# Antibody substitutions against a Helicobacter pylori glycoside hydrolase

The target is a glycoside hydrolase family protein from Helicobacter pylori.

Target sequence: MLCLSRLILAASFLIVDSEGFSPSIYTDYTDKTGHPTIGYGYNLSVYSYESKRITKPQAYGLLTDILKENHKALLSYGWYKNLDAMRRMVILDLSYNLGLSGLFKFKQFIKGYRG

Starting antibody Fv, with heavy (HC) and light (LC) chains each numbered sequentially: VH: QVQLVQSGAEVKKPGASVKVSCKASGYTFRKLFINWVRQAPGQGLEWMGWIFPYFEGTNYAQKVQGRVTMTADTSTSTAYMDLRSLRSDDTAVYYCAREEYYGNYFAMSVWGQGTTVTVSS VL: DIVMTQTPLSLSVTPGQPASISCKSSQSVVDEEGDSLLYWYLQKPGQPPQLLIYKASDRASGVPDRFSGSGSGTDFTLKISRVEAEDVGIYYCMQDTGDSPTFGQGTKVEIK

Here is the predicted structure of the unmutated complex.
């Protein structure tokens, strides 16, 4: 097991808890249009995965990889870098669900986190 | 004001088990890491593991891996540490410590009062 | 596991004089943001540990400014600019890079 920061661990555990696990593809209706989803809320409209089935270790690996990648990208933005851990976890959760592009469309939300 | 209140002192024989409780009071039980740290008489601090309440997130120190189980009951705001197959060198004060946010990091800043566990034949 | 080594293990200080405690890690404790995940705790007699310093140099809430932490990477120092009677106890450094947190052996600070 590679070393994961407290931030990535905490964010991943919150997502695991809130999303639950699916070993196969299902439709997630958190928006009205629905989108194909697998694992721990892994949005197949945003991310790719080449199988119809996934295990918990595979799903957790995808989740933590995306959180690490998104965190690294977000650190280039001063508004994110200056956030406390709690607010960073909220941003990471949104970035995972929406993708980074989707997150940046939330101008009012990002403005509220610049503090 | 935030408090962690631990269960009382225990005297055990080698081979037995002990389960120490750590109850949060004065606040809502939060989605933050709860660490367990022990201190043998006259010795330094030794980290035993952490649990992230509300699901299966745990991490145990190698030295106690296989003998320890950490759980939490969110309905009672209580964390538990169960140490099995006790040996005399498990005699220690056992602390629970909840992490708090410190800027963009976490730190163990809220500590329980400690629970003395004595293992003697 | 990352080994944390403190020196000295015991320190006797005249009240009002400075004290300095060294902590060295067996490997870097720097995270991806360039910060050192190094903490200092004080355990006063008969009490649980209390947080003094996080991120190598940042004081926790309510910690007097006579306590200062410094260093990065593998070499860290806690300084007390003027030791007071209430500063007596055992000081521990700790690293928490996300694997297994580990503590130094402790440095006992006494008033002479």
């Amino acid at each position: 097991m590679l070393c994961l920061s407290r931030l990535i661990l905490a964010a991943s555990f919150l997502i695991v808890d809130s999303e639950g696990f699916s070993p196969s593809i299902y439709t997630d209706y958190t928006d009205k249009t629905g989108h194909p989803t697998i694992g721990y809320g892994y949005n197949l409209s945003v991310y790719s995965y080449e199988s119809k089935r996934i295990t918990k270790p595979q799903a957790y690996g995808l989740l933590t990889d995306i959180l690490k990648e998104n965190h690294k990208a977000l650190l280039s933005y001063g508004w994110y870098k200056n956030l406390d851990a709690m607010r960073r976890m909220v941003i990471l959760d949104l970035s995972y669900n929406l993708g980074l592009s989707g997150l940046f469309k939330f101008k009012q939300f990002i403005k509220g986190y610049r503090g | 004001q935030v408090q962690l209140v631990q269960s009382g002192a225990e005297v055990k024989k080698p081979g037995a088990s002990v389960k120490v409780s750590c109850k949060a009071s004065g606040y809502t039980f939060r989605k933050l890491f709860i660490n367990w740290v022990r201190q043998a008489p006259g010795q330094g601090l030794e980290w035993m593991g952490w649990i992230f309440p509300y699901f299966e997130g745990t991490n145990y120190a190698q030295k106690v891996q296989g003998r320890v189980t950490m759980t939490a009951d969110t309905s009672t705001s209580t964390a538990y540490m169960d140490l099995r197959s006790l040996r005399s060198d498990d005699t220690a004060v056992y602390y629970c410590a909840r992490e708090e946010y410190y800027g963009n990091y976490f730190a163990m800043s809220v500590w329980g009062q400690g629970t003395t566990v004595t293992v003697s034949s | 596991d990352i080994v944390m080594t403190q020196t000295p293990l015991s320190l006797s200080v005249t009240p009002g004089q400075p004290a300095s405690i060294s902590c060295k890690s067996s490997q870097s404790v720097v995270d991806e943001e360039g910060d050192s995940l190094l903490y200092w705790y004080l355990q006063k007699p008969g009490q649980p540990p209390q947080l003094l310093i996080y991120k190598a140099s940042d004081r926790a809430s309510g910690v007097p400014d006579r306590f200062s932490g410094s260093g990065s990477g593998t070499d860290f120092t806690l300084k007390i600019s003027r030791v007071e009677a209430e500063d007596v106890g055992i000081y521990y450094c700790m690293q928490d890079t996300g694997d297994s947190p580990t503590f130094g052996q402790g440095t006992k600070v006494e008033i002479k």

All structures and binding changes here are computed predictions, not measurements.

## Round 1: HC K31W

Problem: HC K31, in CDR-H1, lies against target L14 and forms a salt bridge with target D17. Is the K31W variant predicted to bind worse than the starting design?

Solution: Yes, far worse. No reliable bound arrangement emerges. Tryptophan removes the charge and may be too bulky for this spot. The start remains the working design.

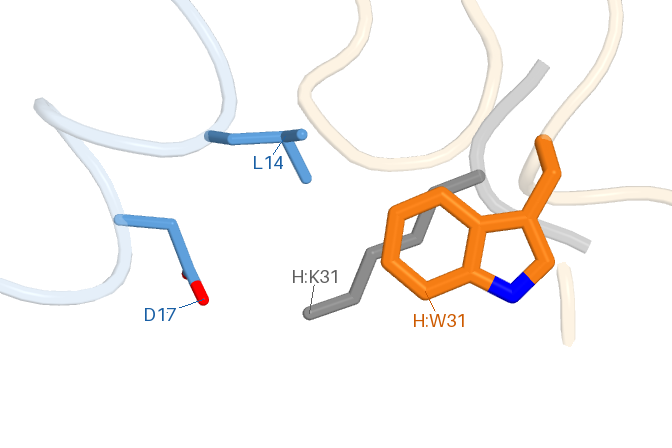
HC K31W near target L14 and D17, with the old side chain gray, the new one orange and target residues blue. Throughout, dashed lines are the polar contacts of just the one model drawn; the description keeps to bonds found in a majority of the models.

## Round 2: HC F106D

Problem: HC F106, in CDR-H3, rests against target R6 and A85. Does F106D improve predicted binding?

Solution: No, it makes predicted binding much worse, and the antibody cannot be placed with confidence. Aspartate could in principle pair with arginine, but it probably cannot replace the ring's broad packing surface.

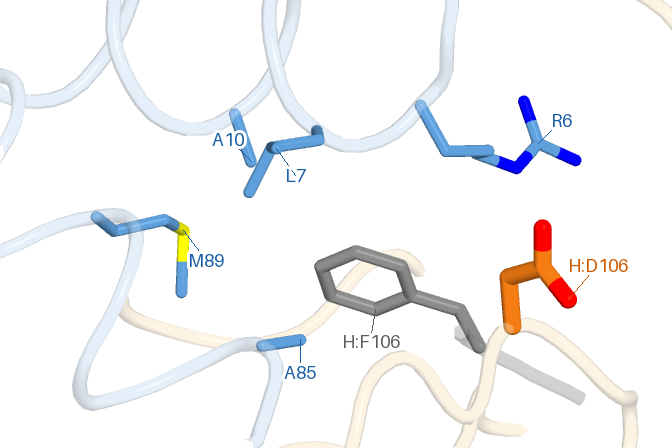
HC F106D, overlaid on the earlier design's pose, near target R6, L7 and A85.

## Round 3: HC N104D

Problem: HC N104, in CDR-H3, contacts target R88. If we swap in N104D, does the modelled antibody hold on any differently?

Solution: Yes, it is predicted to lose much of its hold. An acid beside arginine looks attractive, and there is no dependable complex to explain the loss. Perhaps the loop needs the amide's hydrogen-bond donor, or the charge is costly to bury.

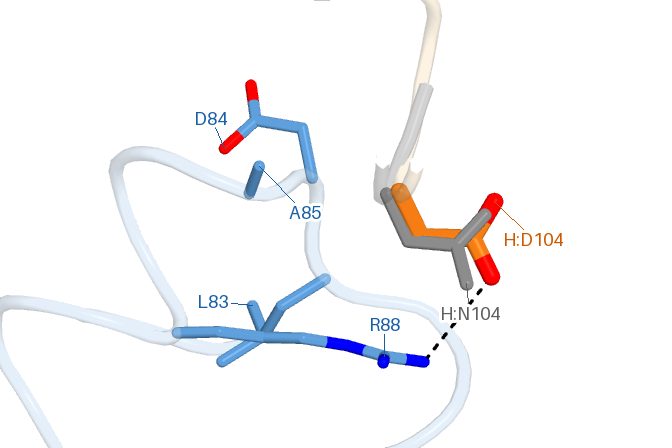
HC N104D beside target D84, A85 and R88.

## Round 4: HC F106L

Problem: Return to HC F106 and its contacts with target R6 and A85. Would F106L help or hurt the predicted interaction?

Solution: It is predicted to hurt badly, leaving no trustworthy binding geometry. Leucine is still hydrophobic, so this result and that of F106D together suggest a need for a flat aromatic ring.

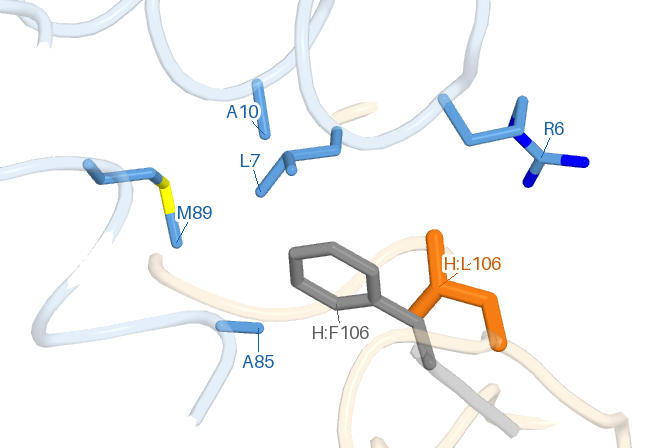
HC F106L among target R6, L7, A10, A85 and M89.

## Round 5: LC E33Y

Problem: LC E33, in CDR-L1, touches target L75 and makes a salt bridge with target R88. Rank E33Y against the working design: which is expected to bind more strongly?

Solution: The working design, by a wide predicted margin. The variant's placement is uncertain. Tyrosine cannot supply a negative charge for target R88, a plausible cause, though its size may also matter.

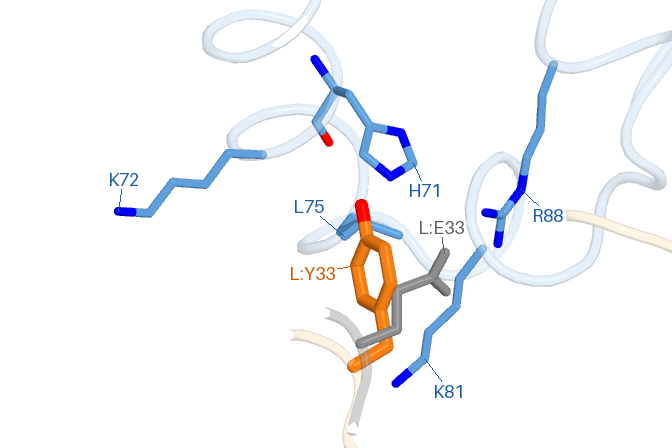
LC E33Y, superimposed on the earlier design's pose, near target L75 and R88.

## Round 6: HC Y54A

Problem: HC Y54, in CDR-H2, only grazes target D17. Is predicted binding tighter or looser after Y54A?

Solution: Tighter, in the model. HC A54 just brushes target L14 and D17, while HC R30 gains a salt bridge with target D17. Removing the ring may give that charged pair room to meet. Y54A enters the working design.

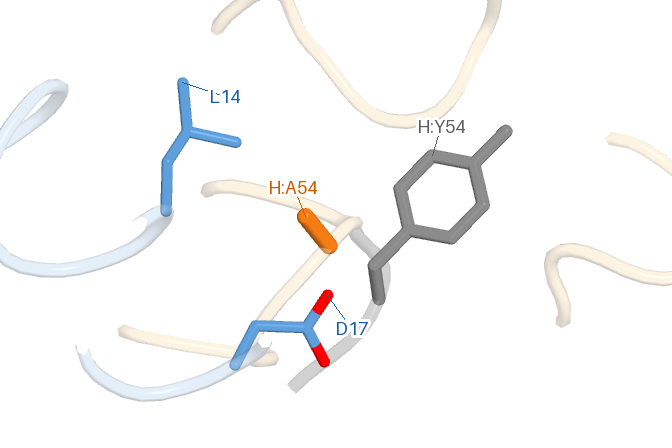
HC Y54A beside target L14 and D17.

## Round 7: HC G103K

Problem: HC G103, in CDR-H3, shares a backbone-to-backbone hydrogen bond with target A85. Is the G103K variant predicted to bind worse than the working design?

Solution: Yes, it is worse. The backbone bond survives and HC F106 even gains contact with target A10, so the contacts do not explain the decline. Glycine may allow a loop shape that a side chain strains, and it stays.

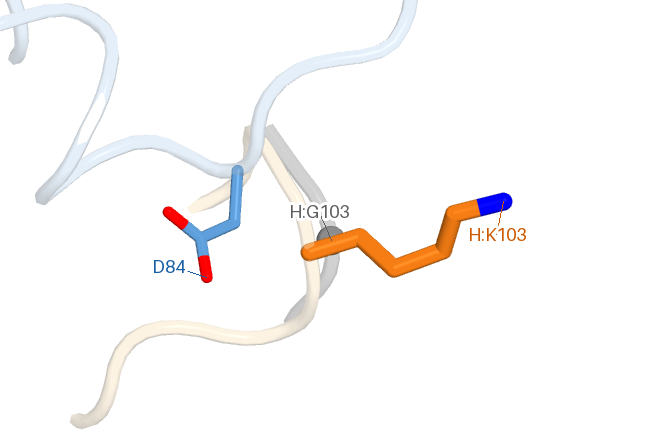
HC G103K near target D84.

## Round 8: HC G103L

Problem: Consider leucine at the same glycine, whose backbone bonds to target A85. Does HC G103L improve modelled binding?

Solution: No, modelled binding is far worse, with no convincing complex. Both a charged and a hydrophobic replacement lose ground, which suggests that glycine's smallness or backbone freedom is what counts.

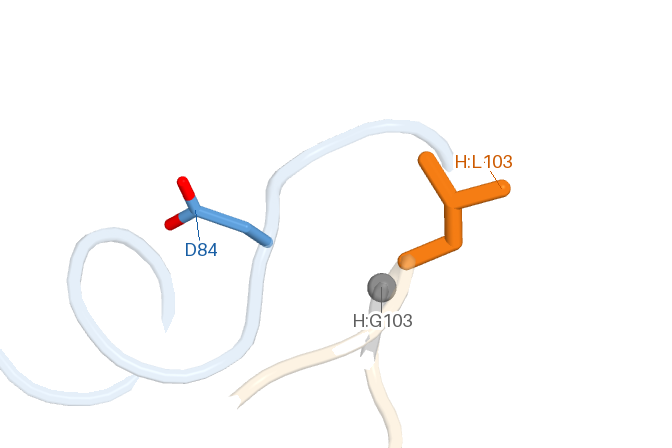
HC G103L near target D84.

## Round 9: HC K31I, Y101W and F106Y with LC D99N

Problem: In the working design, HC K31 contacts target L14, and HC Y101 in CDR-H3 covers target A85, M86 and M89. HC F106 meets target R6, L7 and A85, while LC D99 in CDR-L3 touches target C3. If we swap in HC K31I, Y101W and F106Y plus LC D99N, does the predicted hold change?

Solution: Yes, the antibody is predicted to hold on better. HC I31 only skims target L14 and M86, while HC W101 spans target R6, L7, A85 and M89. HC Y106 lies against target R6, and LC N99 against target L9.

The larger tryptophan may help by bridging two helical stretches of the target, and tyrosine preserves the ring at HC 106. No single substitution can take the credit, and all four carry forward.

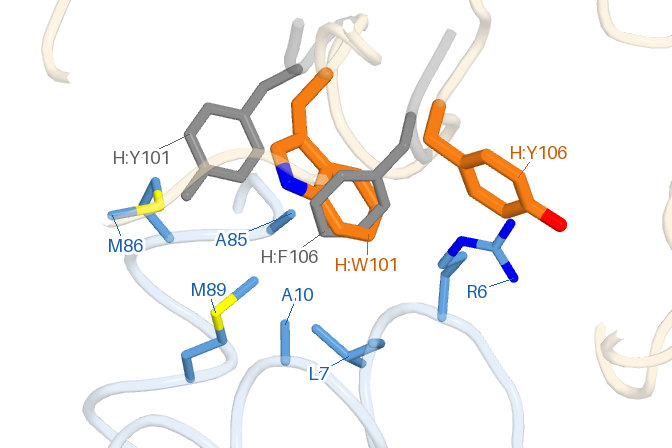
HC Y101W and F106Y among target R6, L7, A85, M86 and M89.

## Round 10: HC F55V

Problem: HC F55, in CDR-H2, sits against target F13 and V16. Would F55V help or hurt the computed interaction?

Solution: It is predicted to help greatly. HC V55 keeps both contacts and adds target D17. HC I31 now settles against target L14, and HC A54 against target D17. The compact hydrophobic side chain probably lets both loops sit closer to the helix. F55V joins the working design.

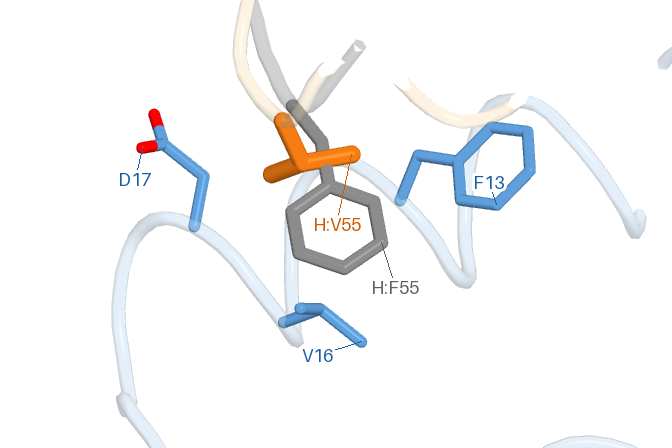
HC F55V beside target F13, V16 and D17.

## Round 11: HC F33W

Problem: HC F33, in CDR-H1, nestles against target R6, L9, A10 and F13. Rank F33W against the working design: which has the stronger predicted binding?

Solution: The working design, by far. HC W33 reaches the same residues, so its partners alone do not account for the gap. The site may fit phenylalanine too closely to take a larger ring comfortably.

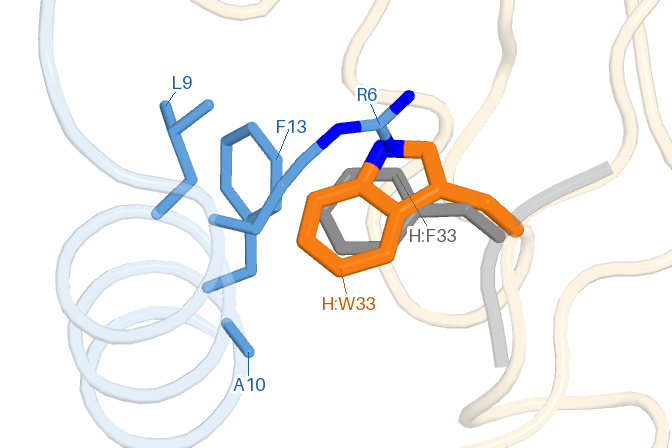
HC F33W among target R6, L9, A10 and F13.

## Round 12: HC A54Y, V55F and Y106F with LC A60F

Problem: HC A54 contacts target D17, HC V55 meets target F13, V16 and D17, and HC Y106 rests on target R6. LC A60, in CDR-L2, has no consistent target contact. Should we expect tighter or looser binding after HC A54Y, V55F and Y106F plus LC A60F?

Solution: Much looser, by prediction. HC Y54 only grazes target D17, HC F55 keeps valine's partners, HC F106 touches target R6 and A85, and LC F60 finds no lasting partner. HC R30 loses its salt bridge with target D17, while HC W101 gives up target R6 and L7 and gains target M86.

Restored bulk at HC 54 and 55 is a likely cause, given rounds 6 and 10, although this variant cannot separate the four effects. None is kept.

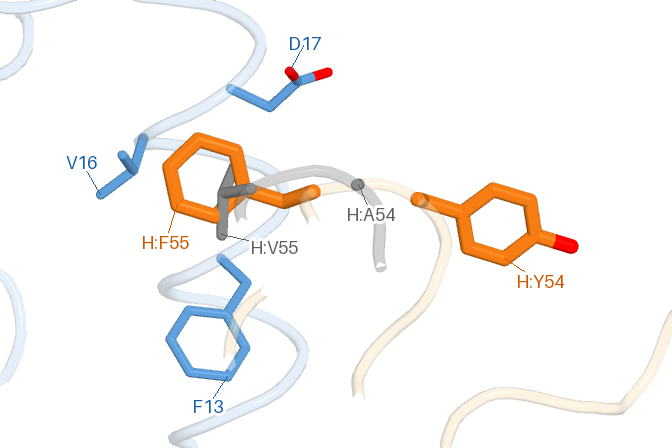
HC V55F and A54Y beside target F13, V16 and D17.

## Round 13: HC W101H

Problem: HC W101 spans target R6, L7, A85 and M89. Is the W101H variant expected to bind worse than the working design?

Solution: Yes, it is worse. HC H101 contacts only target A85 and M86, although HC Y106 picks up target A85. The smaller, more polar ring seems unable to bridge both helical stretches, and tryptophan stays.

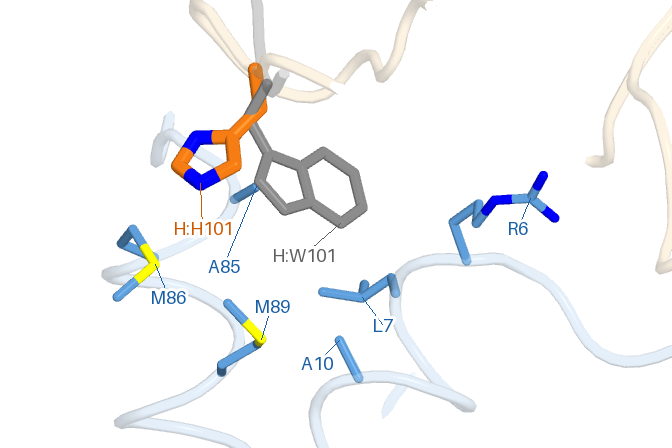
HC W101H among target R6, L7, A85, M86 and M89.

## Round 14: LC N99T

Problem: LC N99 now hydrogen-bonds to target R6 and the backbone of target L4, and touches target L9. Does N99T improve predicted binding?

Solution: No, the prediction is roughly neutral. LC T99 trades those interactions for contact with target C3. The hydrogen bonds may add little net benefit, or the new contact may offset their loss. The working design keeps asparagine.

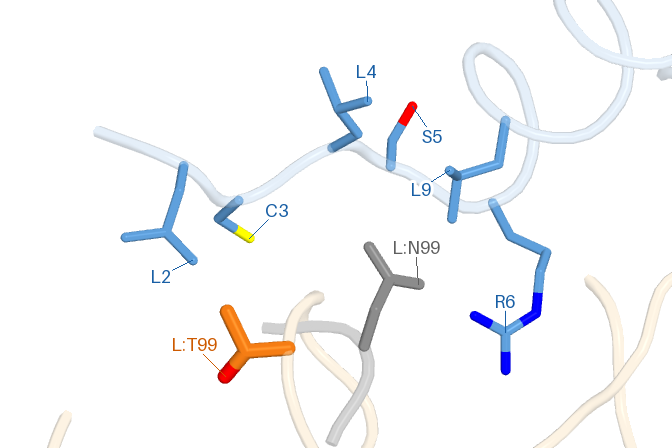
LC N99T near target C3, L4, R6 and L9.

## Round 15: HC E99A

Problem: HC E99, in CDR-H3, lies against target R6 and forms a salt bridge with it. If we swap in E99A, does the modelled antibody hold on any differently?

Solution: Not really; predicted binding is about the same, although HC A99 makes no persistent target contact. The bridge may be dispensable because LC D96 also pairs with target R6 in the working design. Glutamate is retained.

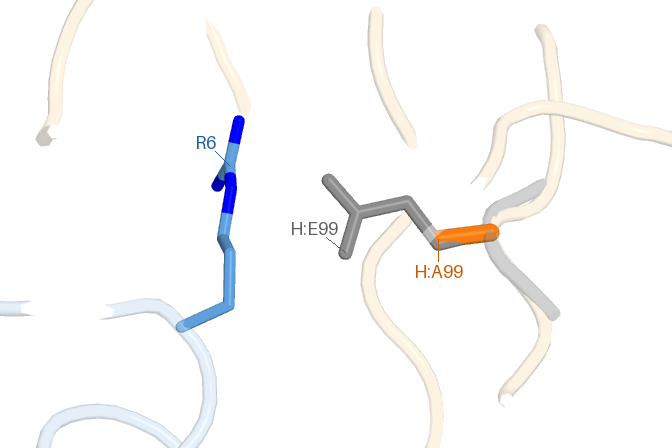
HC E99A beside target R6.

## What this target wants from a binder

The best design carries HC K31I, Y54A, F55V, Y101W and F106Y with LC D99N. It is predicted to bind far better than the start, with a confidently modelled interface.

Final sequence: VH: QVQLVQSGAEVKKPGASVKVSCKASGYTFRILFINWVRQAPGQGLEWMGWIFPAVEGTNYAQKVQGRVTMTADTSTSTAYMDLRSLRSDDTAVYYCAREEWYGNYYAMSVWGQGTTVTVSS VL: DIVMTQTPLSLSVTPGQPASISCKSSQSVVDEEGDSLLYWYLQKPGQPPQLLIYKASDRASGVPDRFSGSGSGTDFTLKISRVEAEDVGIYYCMQDTGNSPTFGQGTKVEIK

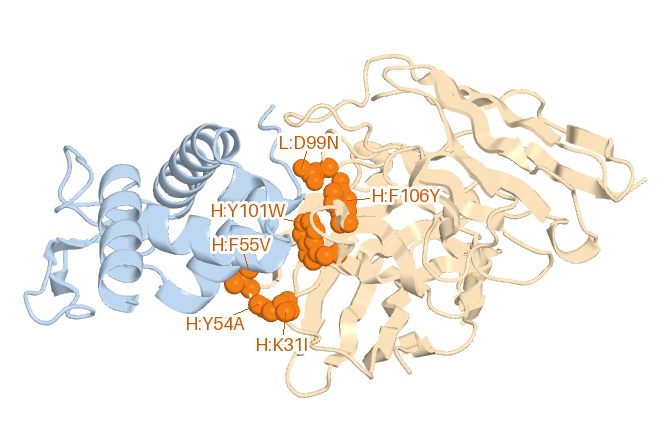
The final complex, with the target pale blue, the binder pale orange and side chains that differ from the start as orange spheres.

Along the target helix from R6 to D17, the predictions favor aromatic packing flanked by small side chains. HC F33, W50 and F52 supply the rings, though the last two are not varied here. Compact residues suit HC 54 and 55, where HC R30 pairs with target D17 nearby.

In CDR-H3, they favor tryptophan at HC 101, reaching from target R6 and L7 to A85 and M89, and an aromatic ring at HC 106. They also prefer glycine at HC 103 and neutral asparagine at HC 104. Acidic LC E33 is worth keeping opposite target R88, whereas HC 99 tolerates alanine and LC 99 threonine.

The predictions argue against tryptophan at HC 31 or 33, large rings at HC 54 and 55, long side chains at HC 103, and aspartate at HC 104 or 106, even with a target arginine close by.